Side-chain changes in a minibinder against a Plasmodium PIR protein

The target is a PIR superfamily protein from Plasmodium ovale wallikeri.

Target sequence: MPGESSQALEGSPQFNQCDKIIVSKTDEVKEVCKKYLKYLDNSYTIWNEVKNGYDICILMNYWIYATLTGIYGSEKTSDNIDIAFSNFQLVWDNLVIDSIKRQFYERCKPNYEMFRHKD

Starting binder sequence: RRFRAFLRQMIRDMMGDPAAIRAFMRFIIFVLRRYKRRRRRGDDDDDDRERLRDLLEIYRDLRRAFRRIPPDGDDEEFRELEREIARLFAELD

Computed backbone of the complex, before any changes:
Amino acid sequence: MPGESSQALEGSPQFNQCDKIIVSKTDEVKEVCKKYLKYLDNSYTIWNEVKNGYDICILMNYWIYATLTGIYGSEKTSDNIDIAFSNFQLVWDNLVIDSIKRQFYERCKPNYEMFRHKD
Amino acid sequence: RRFRAFLRQMIRDMMGDPAAIRAFMRFIIFVLRRYKRRRRRGDDDDDDRERLRDLLEIYRDLRRAFRRIPPDGDDEEFRELEREIARLFAELD
């Protein structure tokens, strides 16, 4: 059946969206963005075969948070991480993807809410 | 299985980064807590148990590798996460 796989993700326009990020330590944060998109692209083929597809998204959000904590260090880390997550969400808003893959990418949109518990 | 192989490859790509190990540990805690809630409601099934067993097996492999590679592994956060995983696993058995 044509059209079910690669049409929206041909080439790498989603990776180019990560290059638009401008934040503190922007080169390192861009790499986090690109790595995450790479893992999502690699995981799509497994998503419908594994009932825990959203669990993968949660693991990736923990990974993003932990990596950003390492990038930003000690002071004002929570503010910088919040801004980085907001920038990742802008990247997701501008992705051009196949409607089938869009549902998976929307489920895995970076979400800072699970980390806001400390004040 | 394909889920286990995928997870191993993803974590291998991040191997050597203490943040990745801690992120995976927090993910295991999330899965254990969700499974515990489902079990209380009678909503758990054999697929949930099998996936949990797979995750714990991968965690044990990574923990062995991490202890050989990391600098001096006396991270209190890491130890607390280990204790929580052990506590949750014991409660589900």

Every structure here was predicted, and every effect on binding is a computational judgment of the modelled interface, not a measurement.

The first mutant, D13->E in binder helix 1, was computed to be favorable. Aspartate had rested against target Y39, whereas glutamate, one methylene longer, hydrogen-bonded to it. The extra reach probably let the carboxylate meet the tyrosine hydroxyl. This mutant became the template, the design on which further changes were made.

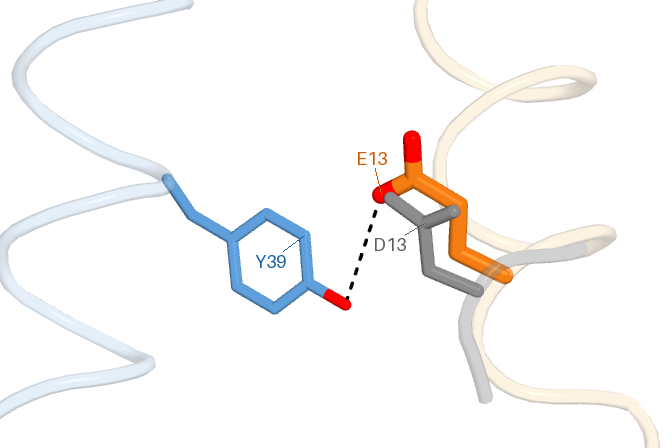
Binder D13->E beside target Y39, with the old side chain in gray, the new one in orange and the target in blue. Throughout, dashed lines are the polar contacts of just the one model drawn; a bond that most other predictions lack is treated as absent in the text.

L7->E + F27->W was computed to be strongly unfavorable, with no reliable bound structure. In helix 1, L7 had grazed target I56 and L59, while F27 in helix 2 had lain against target D55, I58, L59 and Y62. A charge beside hydrophobic residues or an oversized ring could each have been responsible.

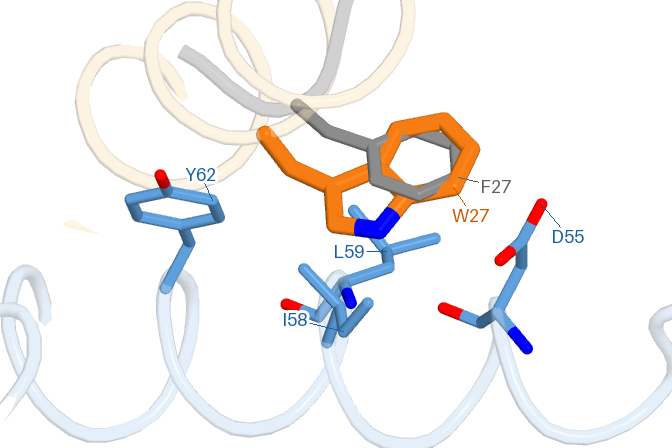
Binder F27->W overlaid on the template's pose, with target D55, I58, L59 and Y62.

D47->E + R51->H, both in helix 3, gave a favorable prediction. Binder D47 had hardly reached target K51, but glutamate lay along that loop residue and hydrogen-bonded to its backbone. Binder R51 had bonded to the same backbone and formed a salt bridge with target D55. Histidine gave these up, hydrogen-bonded to D55 instead and stayed against target N52. The two may have shared the work better, and both entered the template.

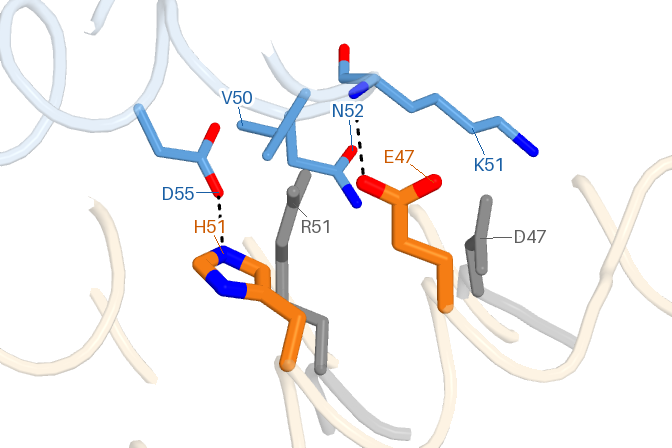
Binder D47->E + R51->H with target V50, K51, N52 and D55.

For A23->E in helix 2, the computed effect was strongly unfavorable. Alanine had sat against target Y62, and with glutamate the binder could not be placed with confidence. This template may have had trouble accommodating a longer, charged side chain there, though no new contacts were available to show why.

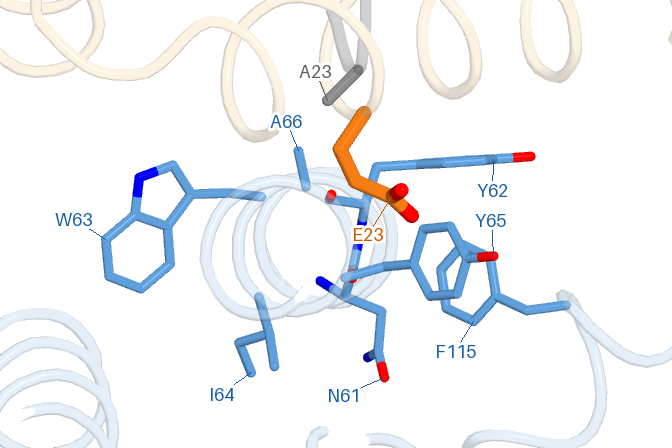
Binder A23->E overlaid on the template's pose, with target N61 through A66 and F115.

R2->Y + F27->I was computed to be highly unfavorable and yielded no dependable complex. In helix 1, R2 had touched target I46 and formed a salt bridge with target E49, which tyrosine cannot do. Isoleucine, being shorter and branched, might also have covered less of the target surface under F27. The two effects could not be separated.

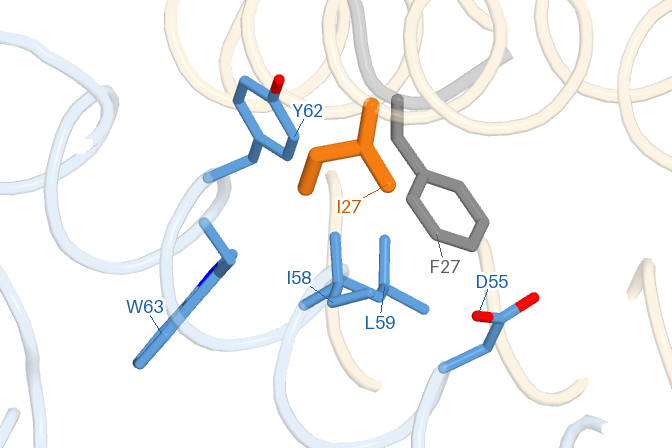
Binder F27->I overlaid on the template's pose, with target D55, I58, L59, Y62 and W63.

R2->M + F3->Y, in helix 1, was computed to be roughly neutral. Methionine kept the contact with target I46 but lost the salt bridge to E49. The ring at binder position 3 moved from target I46, V50 and G53 to W47 and D55, hydrogen-bonding to the latter, while binder H51 lost its own bond to D55 and its contact with N52. Gains and losses may have cancelled, and the template was kept.

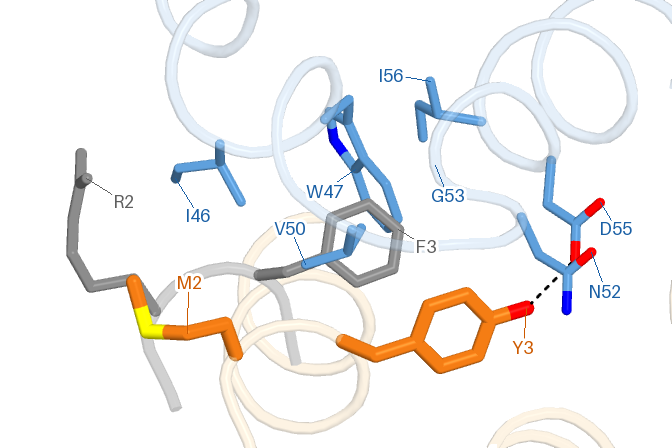
Binder R2->M + F3->Y with target I46, W47, V50, N52, G53, D55 and I56.

The prediction for M10->N + A23->I was strongly unfavorable, and the binding mode was left uncertain. In helix 1, M10 had nestled among target Y39, I56, L59 and M60, a hydrophobic setting that offers an amide few partners. Isoleucine also added bulk where binder A23 had met target Y62, so either change may have mattered.

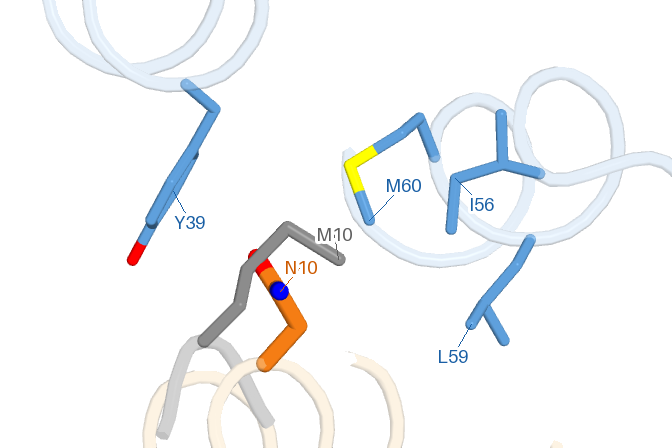
Binder M10->N with target Y39, I56, L59 and M60.

E13->K + F30->M was computed to be very unfavorable, with no trustworthy placement. Lysine replaced the glutamate bonded to target Y39 and brought a positive charge near target K35, a possible repulsion. In helix 2, methionine removed the ring that had rested on target I58 and Y62. Neither change was tested alone.

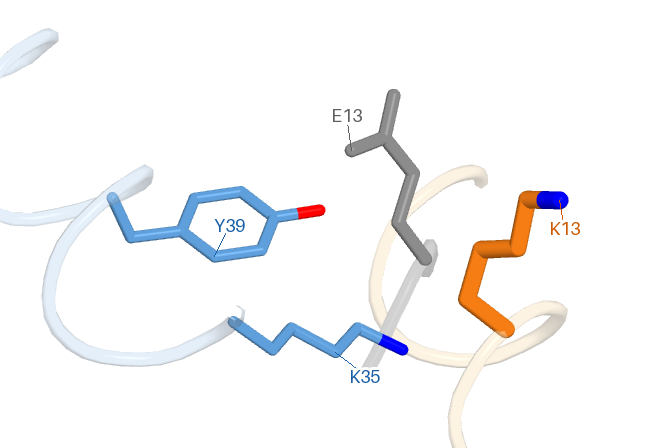
Binder E13->K overlaid on the template's pose, with target K35 and Y39.

On its own, F3->I was computed to be strongly unfavorable. Phenylalanine had covered target I46, V50 and G53, and isoleucine gave no credible complex. Since tyrosine had been tolerated here alongside R2->M, the likely requirement was a flat aromatic ring, which can lie close to a glycine, rather than hydrophobicity alone.

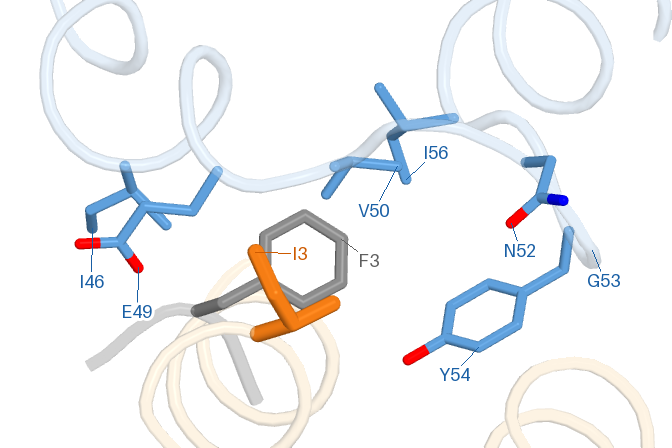
Binder F3->I with target I46, E49, V50, N52, G53, Y54 and I56.

R1->S + M10->I came out favorable in the computation. Neither residue at the binder's N-terminus held a steady contact. Isoleucine at position 10 touched only target Y39, where methionine had also reached I56, L59 and M60, and binder F24 lost contact with target L59. These contacts did not explain the gain. Both changes were carried into the template.

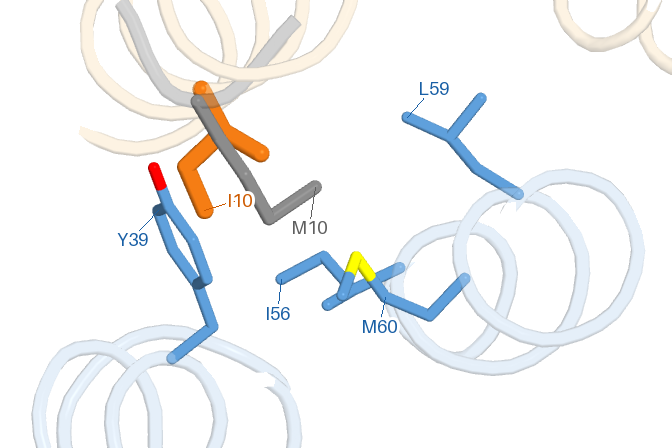
Binder M10->I with target Y39, I56, L59 and M60.

R2->A + A23->E was computed to be unfavorable by a wide margin. Alanine at position 2 lost the salt bridge to target E49 and only brushed that loop. At position 23, contact moved from target Y62 and W63 to Y65 and A66. Elsewhere, binder F3 left target G53 and binder R38 lost a hydrogen bond to target N52, while binder I10 and F24 gained contact with target L59. A weaker hold on the loop may have contributed.

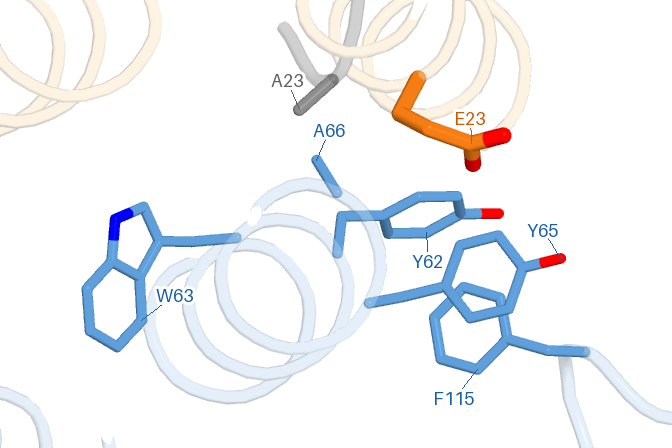
Binder A23->E with target Y62, W63, Y65, A66 and F115.

With F27->Y + R34->H, both in helix 2, the computed outcome was strongly unfavorable. Tyrosine stayed on target I58 and L59 but left D55 and Y62, hydrogen-bonding to the backbone of target Y54. Histidine touched target G53 in place of arginine's salt bridge to D55. The whole binder shifted, and its F3 came away from target G53 and I56. The new hydrogen bond apparently could not pay for this displacement.

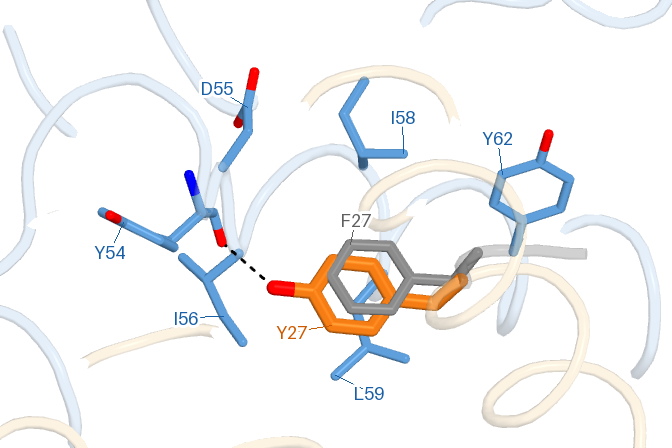
Binder F27->Y with target Y54, D55, I56, I58, L59 and Y62.

D17->S, in the loop between binder helices 1 and 2, was computed to make no real difference. Neither side chain engaged the target steadily, which probably explains the indifference. Binder F24 gained contact with target L59 and binder F30 lost contact with target Y62. The template stayed as it was.

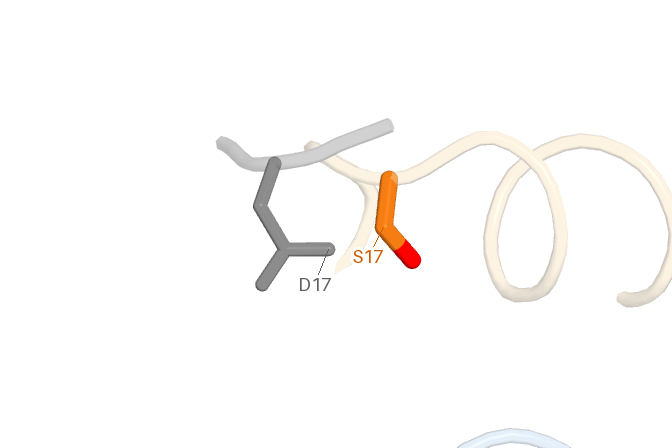
Binder D17->S, with no target residue near enough to be drawn.

M15->Y + F27->W was computed to be heavily unfavorable. Position 15 in helix 1 had no stable contact before or after. Tryptophan kept target I58, L59 and Y62 but lost D55, and the binder shifted, taking its F3 off target V50 and G53 and its M14 off target Y39. The larger ring was the likelier cause, although it was not isolated.

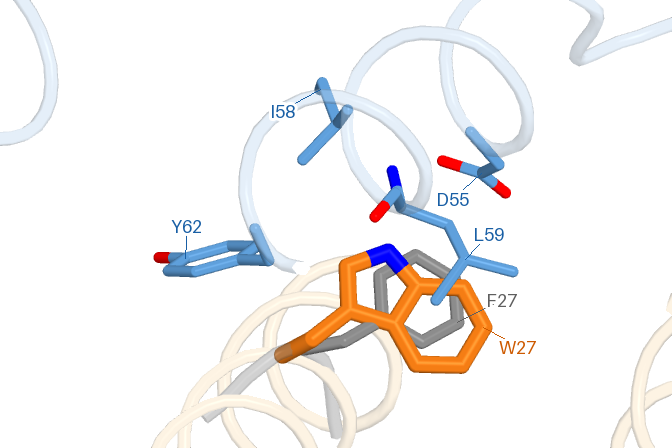
Binder F27->W with target D55, I58, L59 and Y62.

A strongly unfavorable prediction followed F3->L + F27->D, which left no convincing bound arrangement. Binder F3 had covered target V50, G53 and I56, and leucine lacked its ring. Aspartate at position 27 would have faced the hydrophobic I58 and L59 and the like charge of D55 on the target. Both changes plausibly hurt.

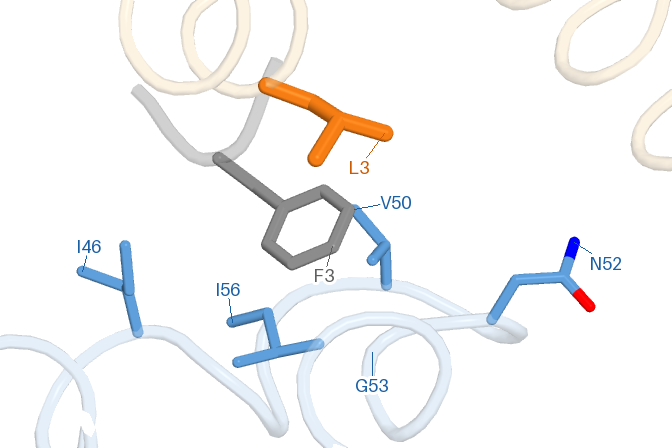
Binder F3->L overlaid on the template's pose, with target I46, V50, N52, G53 and I56.

F3->K + F30->M was computed to be strongly unfavorable, and the complex could not be modelled reliably. Lysine put a charge where F3 had met the nonpolar target residues V50, G53 and I56, and methionine replaced the ring lying on target I58 and Y62. The earlier F3->I result suggested that losing F3 could have been enough.

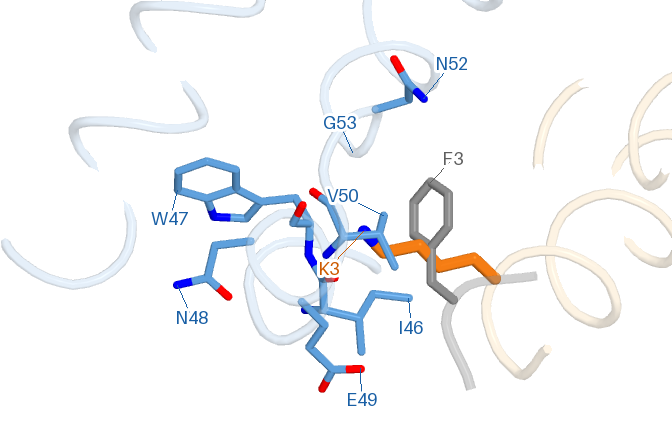
Binder F3->K overlaid on the template's pose, with target I46, W47, N48, E49, V50, N52 and G53.

I11->A + A23->E was computed to be favorable. In helix 1, I11 had pressed against target L59, which alanine only skimmed. Glutamate at position 23 lay along target Y62, Y65 and A66, where alanine had met Y62 and W63. Binder R2, F3 and F6 gained contacts with target I46, N52 and Y39 respectively, while binder M14 left Y39 and binder F30 left Y62. Both changes joined the template.

The same glutamate had scored poorly alone on an earlier template, and with R2->A on this one. Trimming position 11 may have let the helices settle so that it fitted, but I11->A was never tested alone.

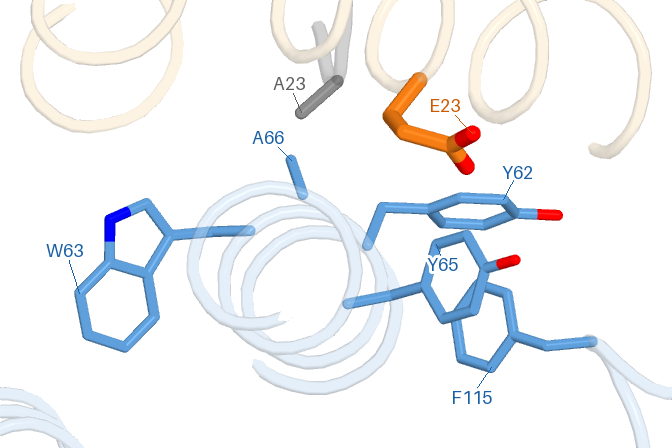
Binder A23->E with target Y62, W63, Y65, A66 and F115.

For R34->N + H51->N, the computation was strongly unfavorable and gave no secure placement. Binder R34 had formed a salt bridge with target D55 and a hydrogen bond with target N52, while binder H51 had touched both and bonded to D55. Short, neutral asparagines probably could not maintain this polar network.

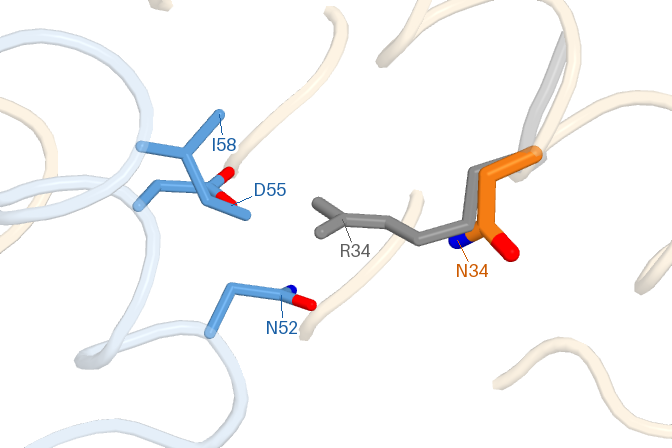
Binder R34->N overlaid on the template's pose, with target N52, D55 and I58.

R2->N + F24->L was computed to be unfavorable. Arginine had hydrogen-bonded to target T45, leaned on I46 and paired with E49, whereas asparagine held no lasting contact. In helix 2, leucine kept the contact F24 had made with target L59. Binder F3, L7 and F27 lost contacts with target G53, I56 and D55 respectively. The shorter side chain at position 2 seemed the likelier cause, and the template was retained.

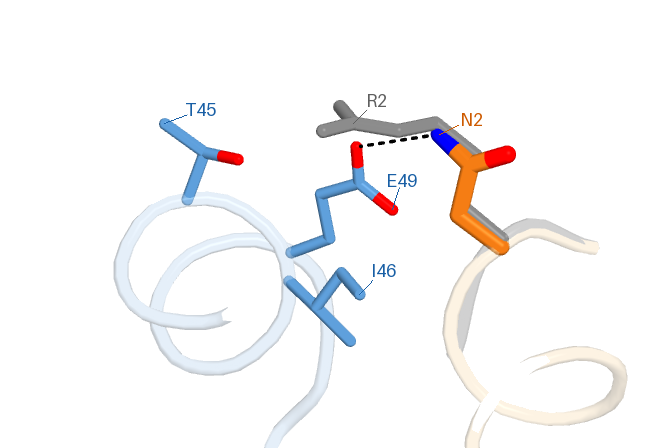
Binder R2->N with target T45, I46 and E49.

The best design overall was therefore the template carrying R1->S + M10->I + I11->A + D13->E + A23->E + D47->E + R51->H. Its interface was predicted with confidence and was computed to be far more favorable than the starting one.

Final binder sequence: SRFRAFLRQIAREMMGDPAAIREFMRFIIFVLRRYKRRRRRGDDDDEDREHLRDLLEIYRDLRRAFRRIPPDGDDEEFRELEREIARLFAELD

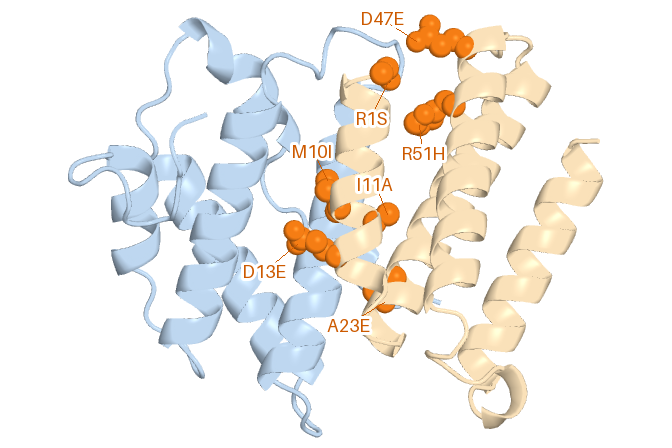
The whole final complex, with the target in pale blue, the binder in pale orange and side chains that differ from the start as orange spheres.

Against this target, the predictions favor a hydrophobic center built from binder helices 1 and 2. They favor an aromatic ring at binder position 3, over target V50, G53 and I56, and phenylalanine at position 27, over target I58, L59 and Y62. Every mutant that replaced F27 was strongly unfavorable, although each carried a second change. Binder F6, I10, M14, F24 and F30 completed the nonpolar cover, which extended to target M60 and W63.

Around that center, the predictions favor polar side chains with enough reach: glutamate at binder position 13 for target Y39 and K35, R34 and H51 for target N52 and D55, and acidic D45, E47 and D48 around target K51. A long side chain at binder position 2 appeared to suit the target loop at I46 and E49, with arginine retained and methionine tolerated alongside F3->Y. Glutamate at position 23 was favored only in the company of A11.

The predictions argue against a nonaromatic residue at binder position 3 and, less directly, against resizing F27, putting polar or charged groups into the hydrophobic center, or shortening the side chains that reach target D55.